Minibinder design against an Enterococcus avium PRD domain

The target is a PRD domain-containing protein from Enterococcus avium. Its binding site consists of two helical stretches and neighbouring loops, and the binder is a 78-residue, three-helix minibinder.

Target sequence: MEKHFQLVFPDSEEALIAMHFVNAQLDSPFMNDALVVTDISNQILDIVSKESGVLLDAEELTYSINRFLSHLKFFILKYLHNEKANQSEDSTMFRYLEKHFPETKRIVDIIDNYLKTNQAWEITNEDKMYLTIHINKLIGE

Starting binder: SMTVVEKVAEILKEMMERVVDLALAGKIEEAKEVTEERMEEVEEVMEEAGPTEEELKKMLRMIRSAKRQISRFLAMLN

This is the structural model for those sequences.
């Protein structure tokens, strides 16, 4: 690998392709994203733990906690990359979830407010349904 | 007393609620079976009623919406 990506700037078309690849890696905000993802994920996990009364310890990573954090990572990365979500439809399935899982709805509403206040994110009903599903799996509602 | 549109709406609503319950319980194949059974019931109800063109267009939109909602919901479970 190091031979293929020697940090020498060659003079050929292959060099131009290699430089594009290297520049893409060096210009990536991935390190900053990783820190932000971790911080927001831990805050969300803390909210779920405190509001549900279920002990969810980020330092003792069970399969369930790891899976939940993985889902949060993809959700958070979507917003960090400025992907605009359509806020279009009232969903029968979402309304059913809210009606039949009022504790999870309350927790999701707290998460919604946290993200709005601290990140200026406006999450969609589809995002709330996604969180509801995975919080339910985590806390067993 | 109930119109064909109202009957189809009720079947679709109950179908979607059953899919949520079954899928959250981990019974994905049963959720798919319920969807298939209820869609057959919708087709039978529509055929027996002989709907107007306006009613048919409305029910086809409702069916498409229900299928899209189920597909998106099931995709979120992964």
């Amino acid at each position: 690998m190091e031979k293929h990506f020697q940090l020498v700037f060659p003079d050929s078309e292959e060099a131009l392709i290699a430089m594009h690849f290297v520049n893409a890696q060096l210009d990536s905000p991935f390190m900053n994203d990783a820190l932000v993802v971790t911080d927001i994920s831990n805050q969300i996990l803390d909210i779920v733990s405190k509001e549900s009364g279920v002990l969810l310890d980020a330092e003792e990573l069970t399969y369930s906690i790891n899976r939940f954090l993985s889902h949060l990572k993809f959700f958070i990365l979507k917003y960090l990359h400025n992907e605009k979500a359509n806020q279009s439809e009232d969903s029968t399935m979402f309304r059913y979830l809210e009606k039949h899982f009022p504790e999870t709805k309350r927790i999701v509403d707290i998460i919604d407010n946290y993200l709005k206040t601290n990140q200026a994110w406006e999450i969609t009903n589809e995002d709330k349904m996604y969180l509801t599903i995975h919080i339910n799996k985590l806390i067993g509602e | 007393s109930m119109t064909v549109v109202e009957k189809v709406a009720e079947i679709l609503k109950e179908m979607m609620e059953r899919v949520v319950d079954l899928a959250l319980a981990g019974k994905i194949e049963e959720a798919k079976e319920v969807t298939e059974e209820r869609m057959e019931e919708v087709e039978e109800v529509m055929e027996e009623a002989g709907p107007t063109e306006e009613e048919l267009k409305k029910m086809l939109r409702m069916i498409r919406s229900a299928k899209r909602q189920i597909s998106r919901f099931l995709a979120m479970l992964n």

The site lies mainly within target residues 86–101 and 126–137. Every structure and binding outcome here comes from a model, and none is measured. Swaps are always in the binder, and each design is built on and compared with the current lead, initially the starting binder.

1. Problem: Binder Ile70, in helix 3, rests against target Met93. Which direction does predicted binding move with p.Ile70Leu? Solution: Downward, and the model cannot place the variant confidently. Leucine is equally hydrophobic but branches farther from the backbone, so shape probably matters beside this methionine.

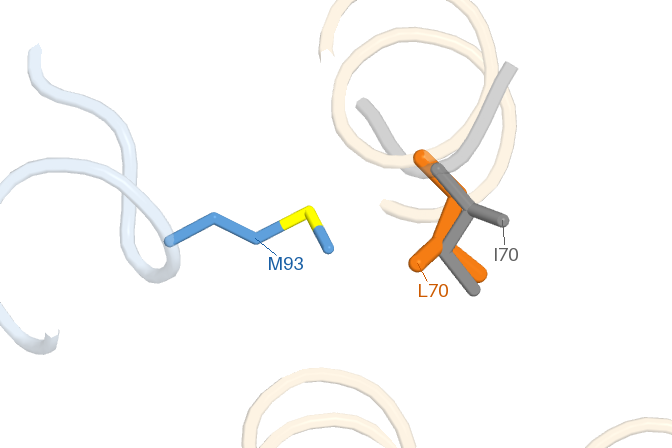
p.Ile70Leu beside target Met93, with the old side chain gray, the new one orange and target residues blue. Only one of the repeated predictions is pictured each time, with dashes for its possible hydrogen bonds; the text follows the consensus of the predictions, so the two can differ.

2. Problem: Binder Val20, in helix 1, nestles among target Met93, Tyr96 and Leu97. Before I put p.Val20Tyr on the order sheet, tell me: is it predicted to hurt binding? Solution: Yes, badly, and no reliable pose emerges. A large ring probably cannot fit the space that valine fills.

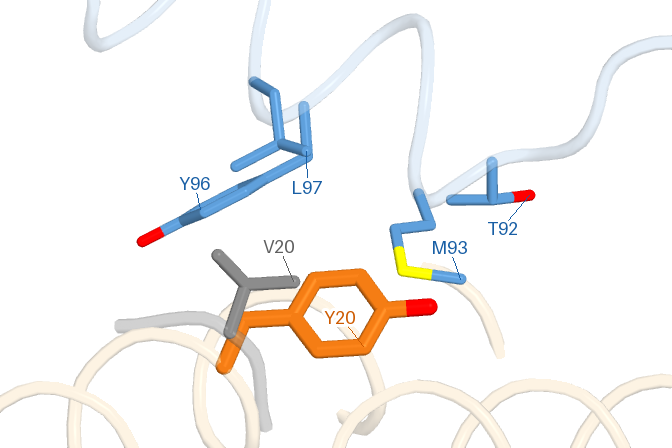
p.Val20Tyr with target Thr92, Met93, Tyr96 and Leu97.

3. Problem: Binder Glu17 touches target Tyr96, Val19 touches target Met93, Gln69 meets target Ser91 and hydrogen-bonds to the target's Thr92 backbone, and Leu77 contacts target Ile133 and Lys137. Is predicted binding diminished with p.Glu17Ile, p.Val19Trp, p.Gln69Met and p.Leu77Trp? Solution: Yes, greatly, and the placement is uncertain. The tryptophans may crowd the interface and methionine is a poor hydrogen-bonding substitute for glutamine, but no swap can be singled out.

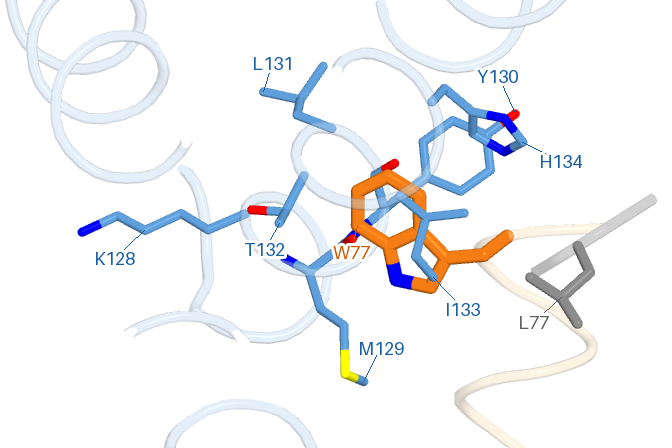
p.Leu77Trp beside target residues Lys128 through His134.

4. Problem: Binder Phe73 lies against target Met93 and Ile133, Asn78 hydrogen-bonds through backbone to target Arg67, and Val20 and Gln69 sit as before. For p.Val20Ile, p.Gln69Glu, p.Phe73Ala and p.Asn78Ser together, indicate the direction of any predicted change. Solution: Sharply downward, with no dependable pose. Removing the phenyl ring could leave a hydrophobic cavity, though the other swaps may share the cost.

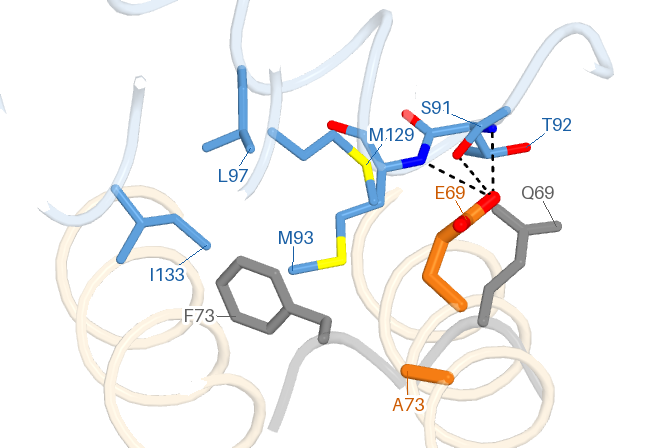
p.Gln69Glu and p.Phe73Ala with target Thr92, Met93, Leu97, Met129 and Ile133.

5. Problem: Binder Met16, in helix 1, touches target Thr92 and Met93. Leu56, in helix 3, has no lasting target contact, and Asn78 ends the chain by target Arg67. Which way does computed binding move with p.Met16Gln, p.Leu56Arg and p.Asn78Gln? Solution: Upward, and this design becomes the current lead. Binder Gln16 keeps methionine's partners, Arg56 makes no steady contact, Gln78 only grazes target Arg67, and Gln69 loses its bond to the target's Thr92 backbone. These contacts do not explain the gain.

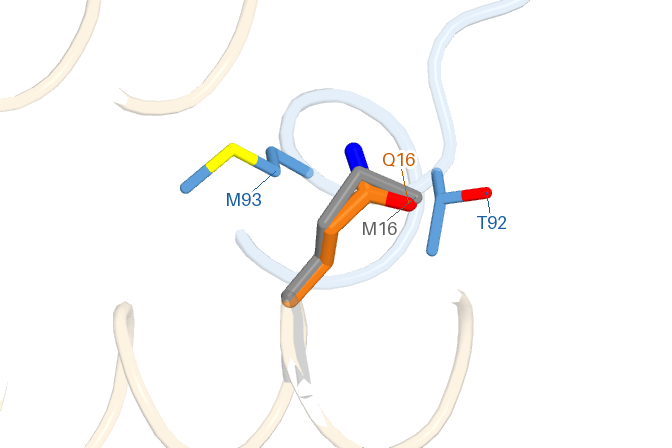
p.Met16Gln with target Thr92 and Met93.

6. Problem: Binder Gln16 touches target Thr92 and Met93, while Glu17 and Asp21 meet target Tyr96, the aspartate with a hydrogen bond. Met76 lies among target Glu126, Met129, Tyr130 and Ile133, with a backbone bond to target His134. Before I order p.Gln16Arg, p.Glu17Ile, p.Asp21Leu and p.Met76Lys, do you expect them to hurt binding? Solution: Yes, predicted binding suffers severely and the pose is unresolved. Possible causes include the lost aspartate hydrogen bond and a charged lysine in largely hydrophobic surroundings.

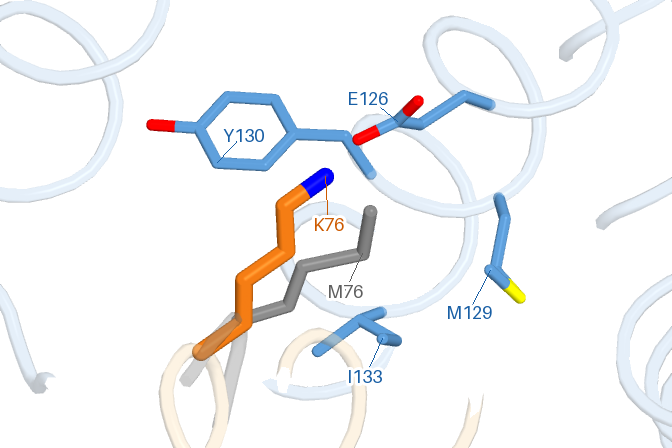
p.Met76Lys with target Glu126, Met129, Tyr130 and Ile133.

7. Problem: Binder Gln69 now hydrogen-bonds to target Ser91, and Gln78 brushes target Arg67. Is modelled binding diminished in the p.Gln69Ile, p.Gln78Glu variant? Solution: Yes, heavily, and no trustworthy pose is found. Isoleucine cannot make a side-chain hydrogen bond, so position 69 may need an amide facing the target loop. An effect of the added terminal charge cannot be excluded.

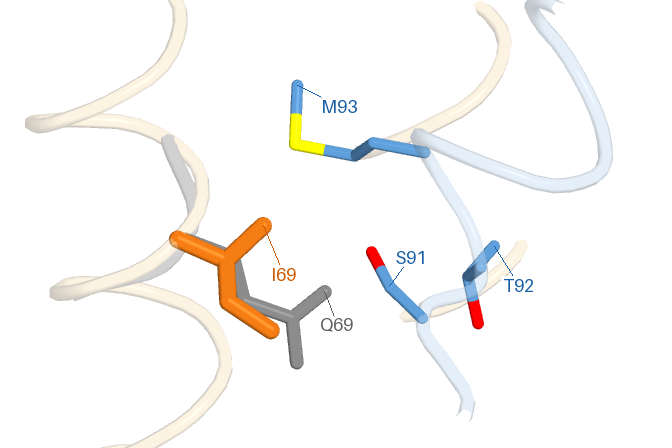
p.Gln69Ile with target Ser91, Thr92 and Met93.

8. Problem: Binder Glu17 leans on target Tyr96, while Glu43 in helix 2 and Ile63 and Ser71 in helix 3 have no regular partners. For p.Glu17Gln, p.Glu43Ser, p.Ile63Val and p.Ser71Ala, indicate the direction of any predicted change. Solution: There is essentially none, so the current lead stays. Binder Gln17 still touches target Tyr96, suggesting that this contact needs no charge. Binder Gln16 gains a hydrogen bond to target Asp90 and Gln69 reaches target Met93, without net benefit.

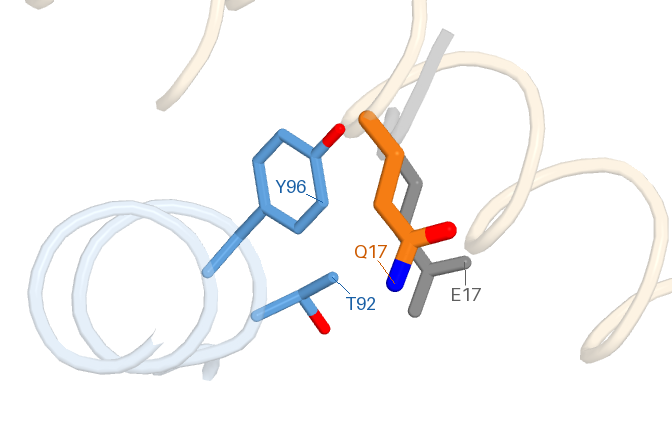
p.Glu17Gln with target Thr92 and Tyr96.

9. Problem: Binder Leu24, in helix 1, touches target Phe101, and Leu77 makes a backbone hydrogen bond to target Lys137. Lys32 and Leu74 lack steady target contacts. Which direction does predicted binding move with p.Leu24Val, p.Lys32His, p.Leu74Val and p.Leu77His? Solution: Far downward, and the model settles on no pose. Valine may fall short of target Phe101, and histidine may suit position 77 poorly, but these effects are not separated.

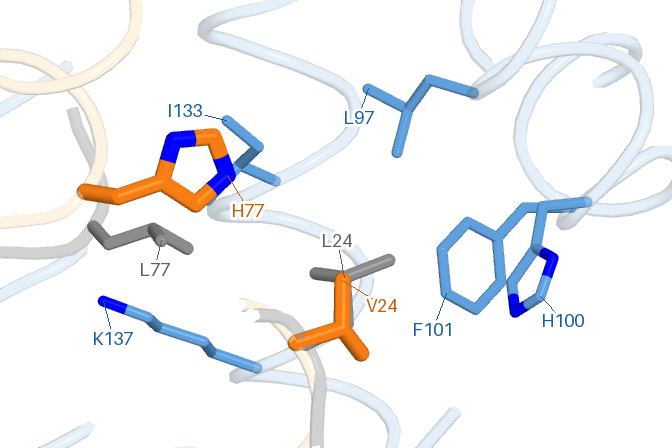
p.Leu24Val and p.Leu77His with target Leu97, His100, Phe101, Ile133 and Lys137.

10. Problem: In binder helix 3, Ile70 touches target Met93, while Leu60, Ser65 and Arg68 have no persistent partners. Before I order p.Leu60Glu, p.Ser65Asn, p.Arg68Tyr and p.Ile70Val, tell me: are they predicted to hurt binding? Solution: No, they actually help, and all are carried into the current lead. The pose shifts, with binder Tyr68 against target Gln87, Asn65 skimming target Ser88 and Asp90, and Val70 still on target Met93. Binder Gln16 gains a hydrogen bond to target Asp90, while Met76 loses its bond to target His134. Wider coverage of the loop may contribute, and valine retains the branching near the backbone that leucine lacks.

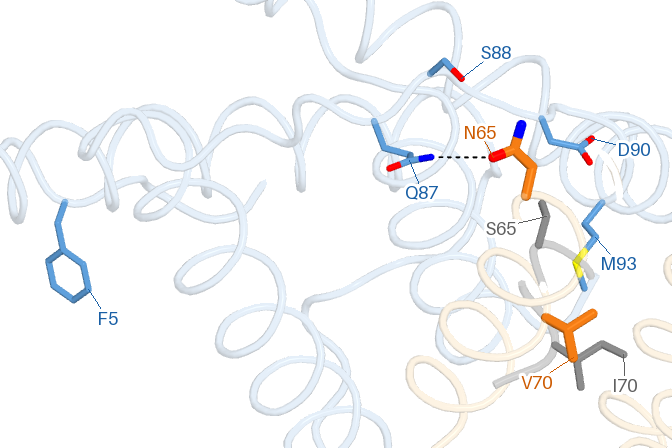
p.Ile70Val and p.Ser65Asn with target Gln87, Ser88, Asp90 and Met93.

11. Problem: Binder Asp21 hydrogen-bonds to target Tyr96 and His100, Arg72 forms a salt bridge with target Glu126, and Phe73 spans target Met93 and Ile133. Is computed binding diminished by p.Asp21Asn, p.Arg72Gln and p.Phe73Tyr? Solution: Yes, drastically, leaving the placement in doubt. Though these swaps look modest, they remove interacting charges and may bury a hydroxyl among hydrophobic side chains. Their individual costs are unknown.

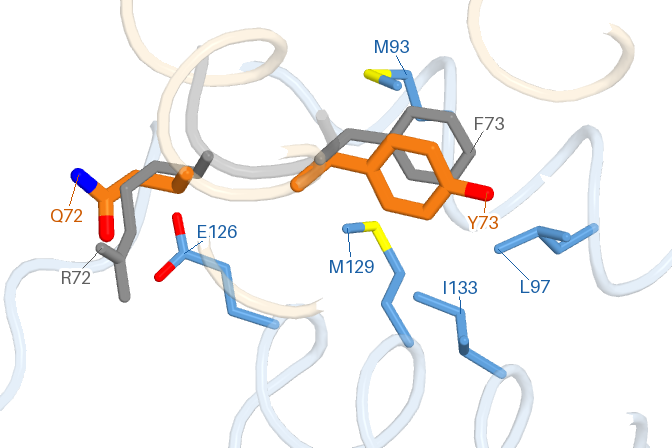
p.Phe73Tyr and p.Arg72Gln with target Met93, Leu97, Glu126, Met129 and Ile133.

12. Problem: Binder Val70 touches target Met93, Arg72 pairs with target Glu126, and Leu77 only skims target Ile133 and Lys137. For p.Val70Thr, p.Arg72His and p.Leu77Gln, indicate the direction of any predicted change. Solution: Downward: binding deteriorates and the pose moves. Binder Thr70 stays on target Met93, His72 hardly reaches target Glu126, and Gln77 meets target Ile133 with a backbone bond to target Lys137. Binder Met76 regains its bond to target His134, but Gln16 loses its bond to target Asp90. Polar groups on hydrophobic partners, or the weaker hold on the glutamate, may be responsible.

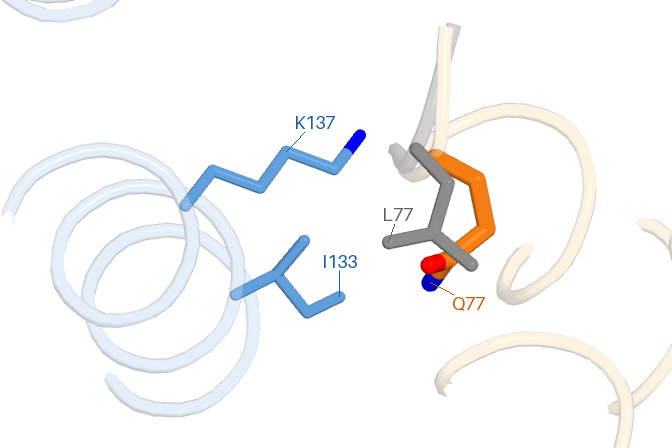
p.Leu77Gln with target Ile133 and Lys137.

13. Problem: Binder Gln16 hydrogen-bonds to target Asp90, Asp21 bonds to target Tyr96 and His100, and Asn65 brushes target Ser88 and Asp90. Which way does modelled binding move with p.Gln16Phe, p.Asp21Ser and p.Asn65Tyr? Solution: Steeply downward, without a credible pose. Phenylalanine cannot reproduce the amide's bond, serine may be too short, and tyrosine may crowd the loop. Any of these could contribute.

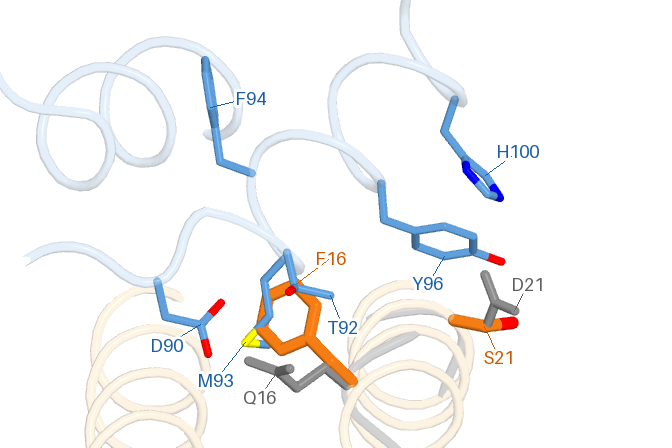
p.Gln16Phe and p.Asp21Ser with target Asp90, Thr92, Met93, Tyr96 and His100.

14. Problem: Binder Ala66 lightly touches target Asp90, and Phe73 sits on target Met93 and Ile133. Before I order p.Ala66Asn with p.Phe73Met, do you expect binding to suffer? Solution: Yes, the predicted loss is large. Both positions keep their partners, but the pose shifts. Binder Val20 reaches target Leu97 and Tyr68 reaches target Leu16 and His20, while binder Gln16, Val19 and Met76 lose their contacts with target Asp90, Met93 and Glu126, respectively. A flexible methionine may seat the helix less well than a rigid ring, although the asparagine could also disturb it.

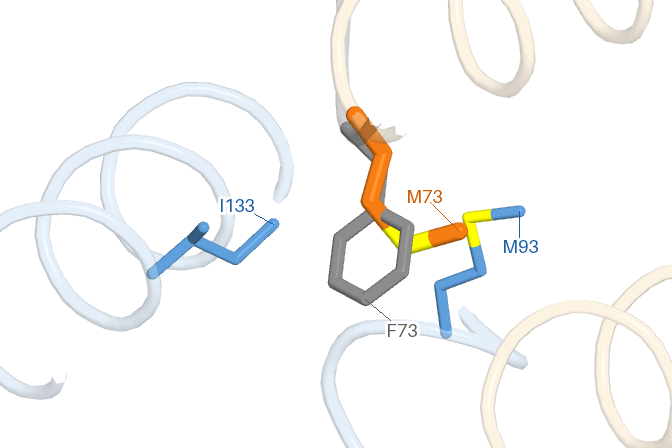
p.Phe73Met with target Met93 and Ile133.

15. Problem: Binder Arg72 makes its salt bridge with target Glu126, and Leu77 grazes target Ile133 and Lys137. Is predicted binding diminished in the p.Arg72Asn, p.Leu77Met variant? Solution: No, it is enhanced, and this design becomes the current lead. Binder Asn72 and Tyr68 now hydrogen-bond to target Glu126, and Met77 settles against target Ile133. Binder Phe73 adds target Met129 and Val20 adds target Leu97, while Lys13 leaves target Thr92. The salt bridge is dispensable here, perhaps because a short amide and a pliable hydrophobic chain together allow a closer fit.

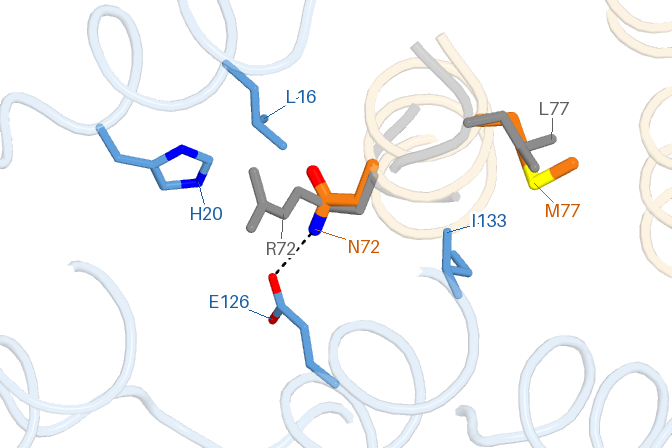
p.Arg72Asn and p.Leu77Met with target Leu16, His20, Glu126 and Ile133.

16. Problem: Binder Glu47, in helix 2, has no sustained target contact. For p.Glu47Leu, indicate the direction of any computed change. Solution: There is no directional change, and the swap is not kept. Leucine finds no steady partner either, so its hydrophobic surface probably has nothing to offer the interface.

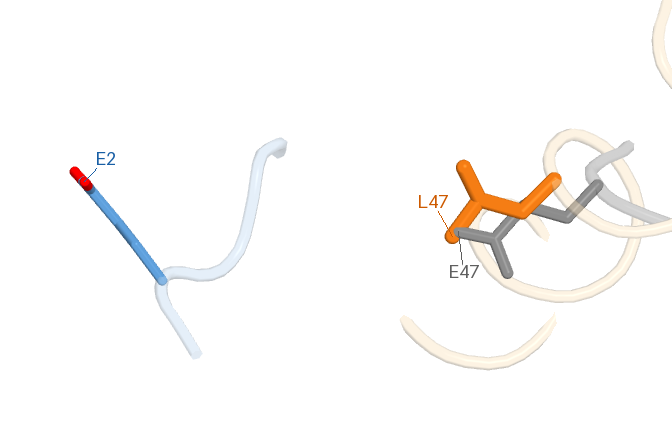
p.Glu47Leu with target Glu2.

17. Problem: Binder Ile63, in helix 3, makes no consistent target contact. Which direction does predicted binding move with p.Ile63Leu? Solution: Nowhere; it stays about flat, and the current lead stands. Leucine also remains off the interface. With the valine in design 8, this suggests that the position tolerates similar hydrophobic side chains.

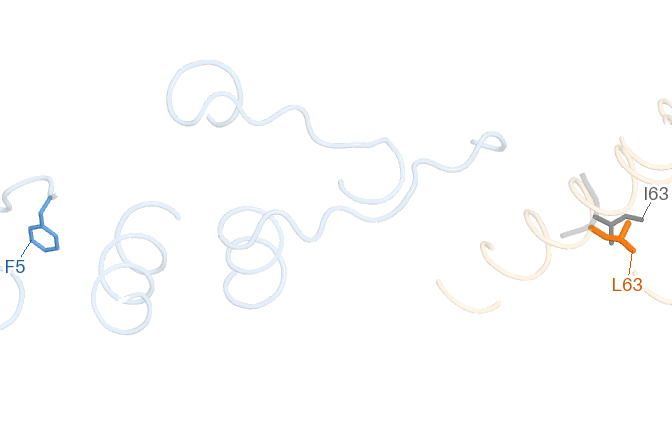
p.Ile63Leu with target Phe5.

18. Problem: Binder Gln69, in helix 3, now rests against target Met93. Before I put p.Gln69Asn on the order sheet, tell me: is it predicted to hurt binding? Solution: No, it helps, and the swap is kept. Binder Asn69 retains that contact and hydrogen-bonds to target Ser88 and the target's Asp90 backbone. Binder Tyr68 gains target Ser88, while Val20 loses target Leu97. This lone swap earns the credit, probably because the shorter side chain positions its amide better against the loop.

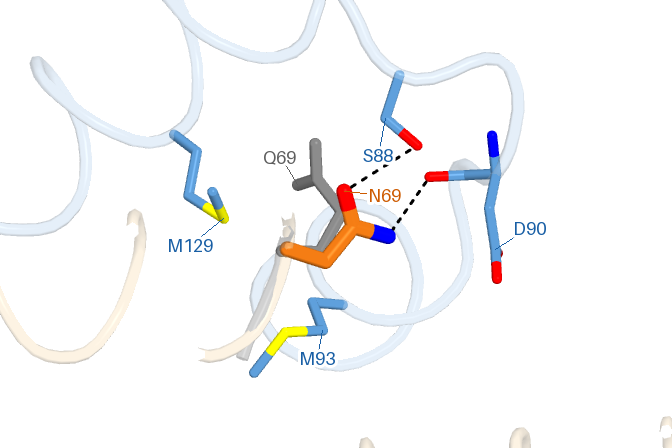
p.Gln69Asn with target Ser88, Asp90, Met93 and Met129.

Design 18 is the best overall, combining the swaps from designs 5, 10, 15 and 18. Its predicted binding is far better than the starting binder's, and its interface is modelled with confidence.

Final binder: SMTVVEKVAEILKEMQERVVDLALAGKIEEAKEVTEERMEEVEEVMEEAGPTEEERKKMERMIRNAKYNVSNFLAMMQ

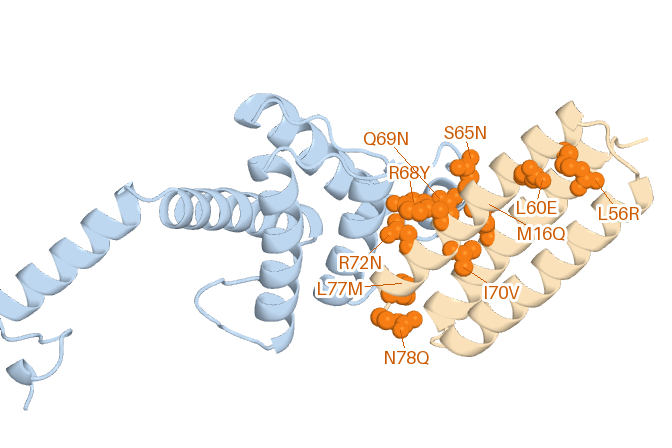
The final complex, with the target pale blue, the binder pale orange and side chains that differ from the start as orange spheres.

What does this target want? The predictions favor a closely fitted hydrophobic centre. Binder Val19, Val20 and Val70 surround target Met93, and Phe73 links it to target Leu97, Met129 and Ile133. On one flank, binder Leu24 covers target Leu97, His100 and Phe101. On the other, binder Met76 fits among target Glu126, Met129, Tyr130 and Ile133, with Met77 alongside.

Around that centre, the predictions favor well-placed polar groups. Binder Gln16 and Asn69 bond to the target loop around Asp90, Asp21 bonds to target Tyr96 and His100, Tyr68 and Asn72 bond to target Glu126, and Arg61 pairs with target Glu89.

The clearest things to avoid, each tested alone, are tyrosine at binder position 20 and leucine at 70. Every design that replaces binder Phe73 or Asp21, or makes position 69 hydrophobic, is also predicted to bind far worse, though always with other swaps present. Changes at binder positions 47 and 63, which lack steady target contacts, bring no predicted gain.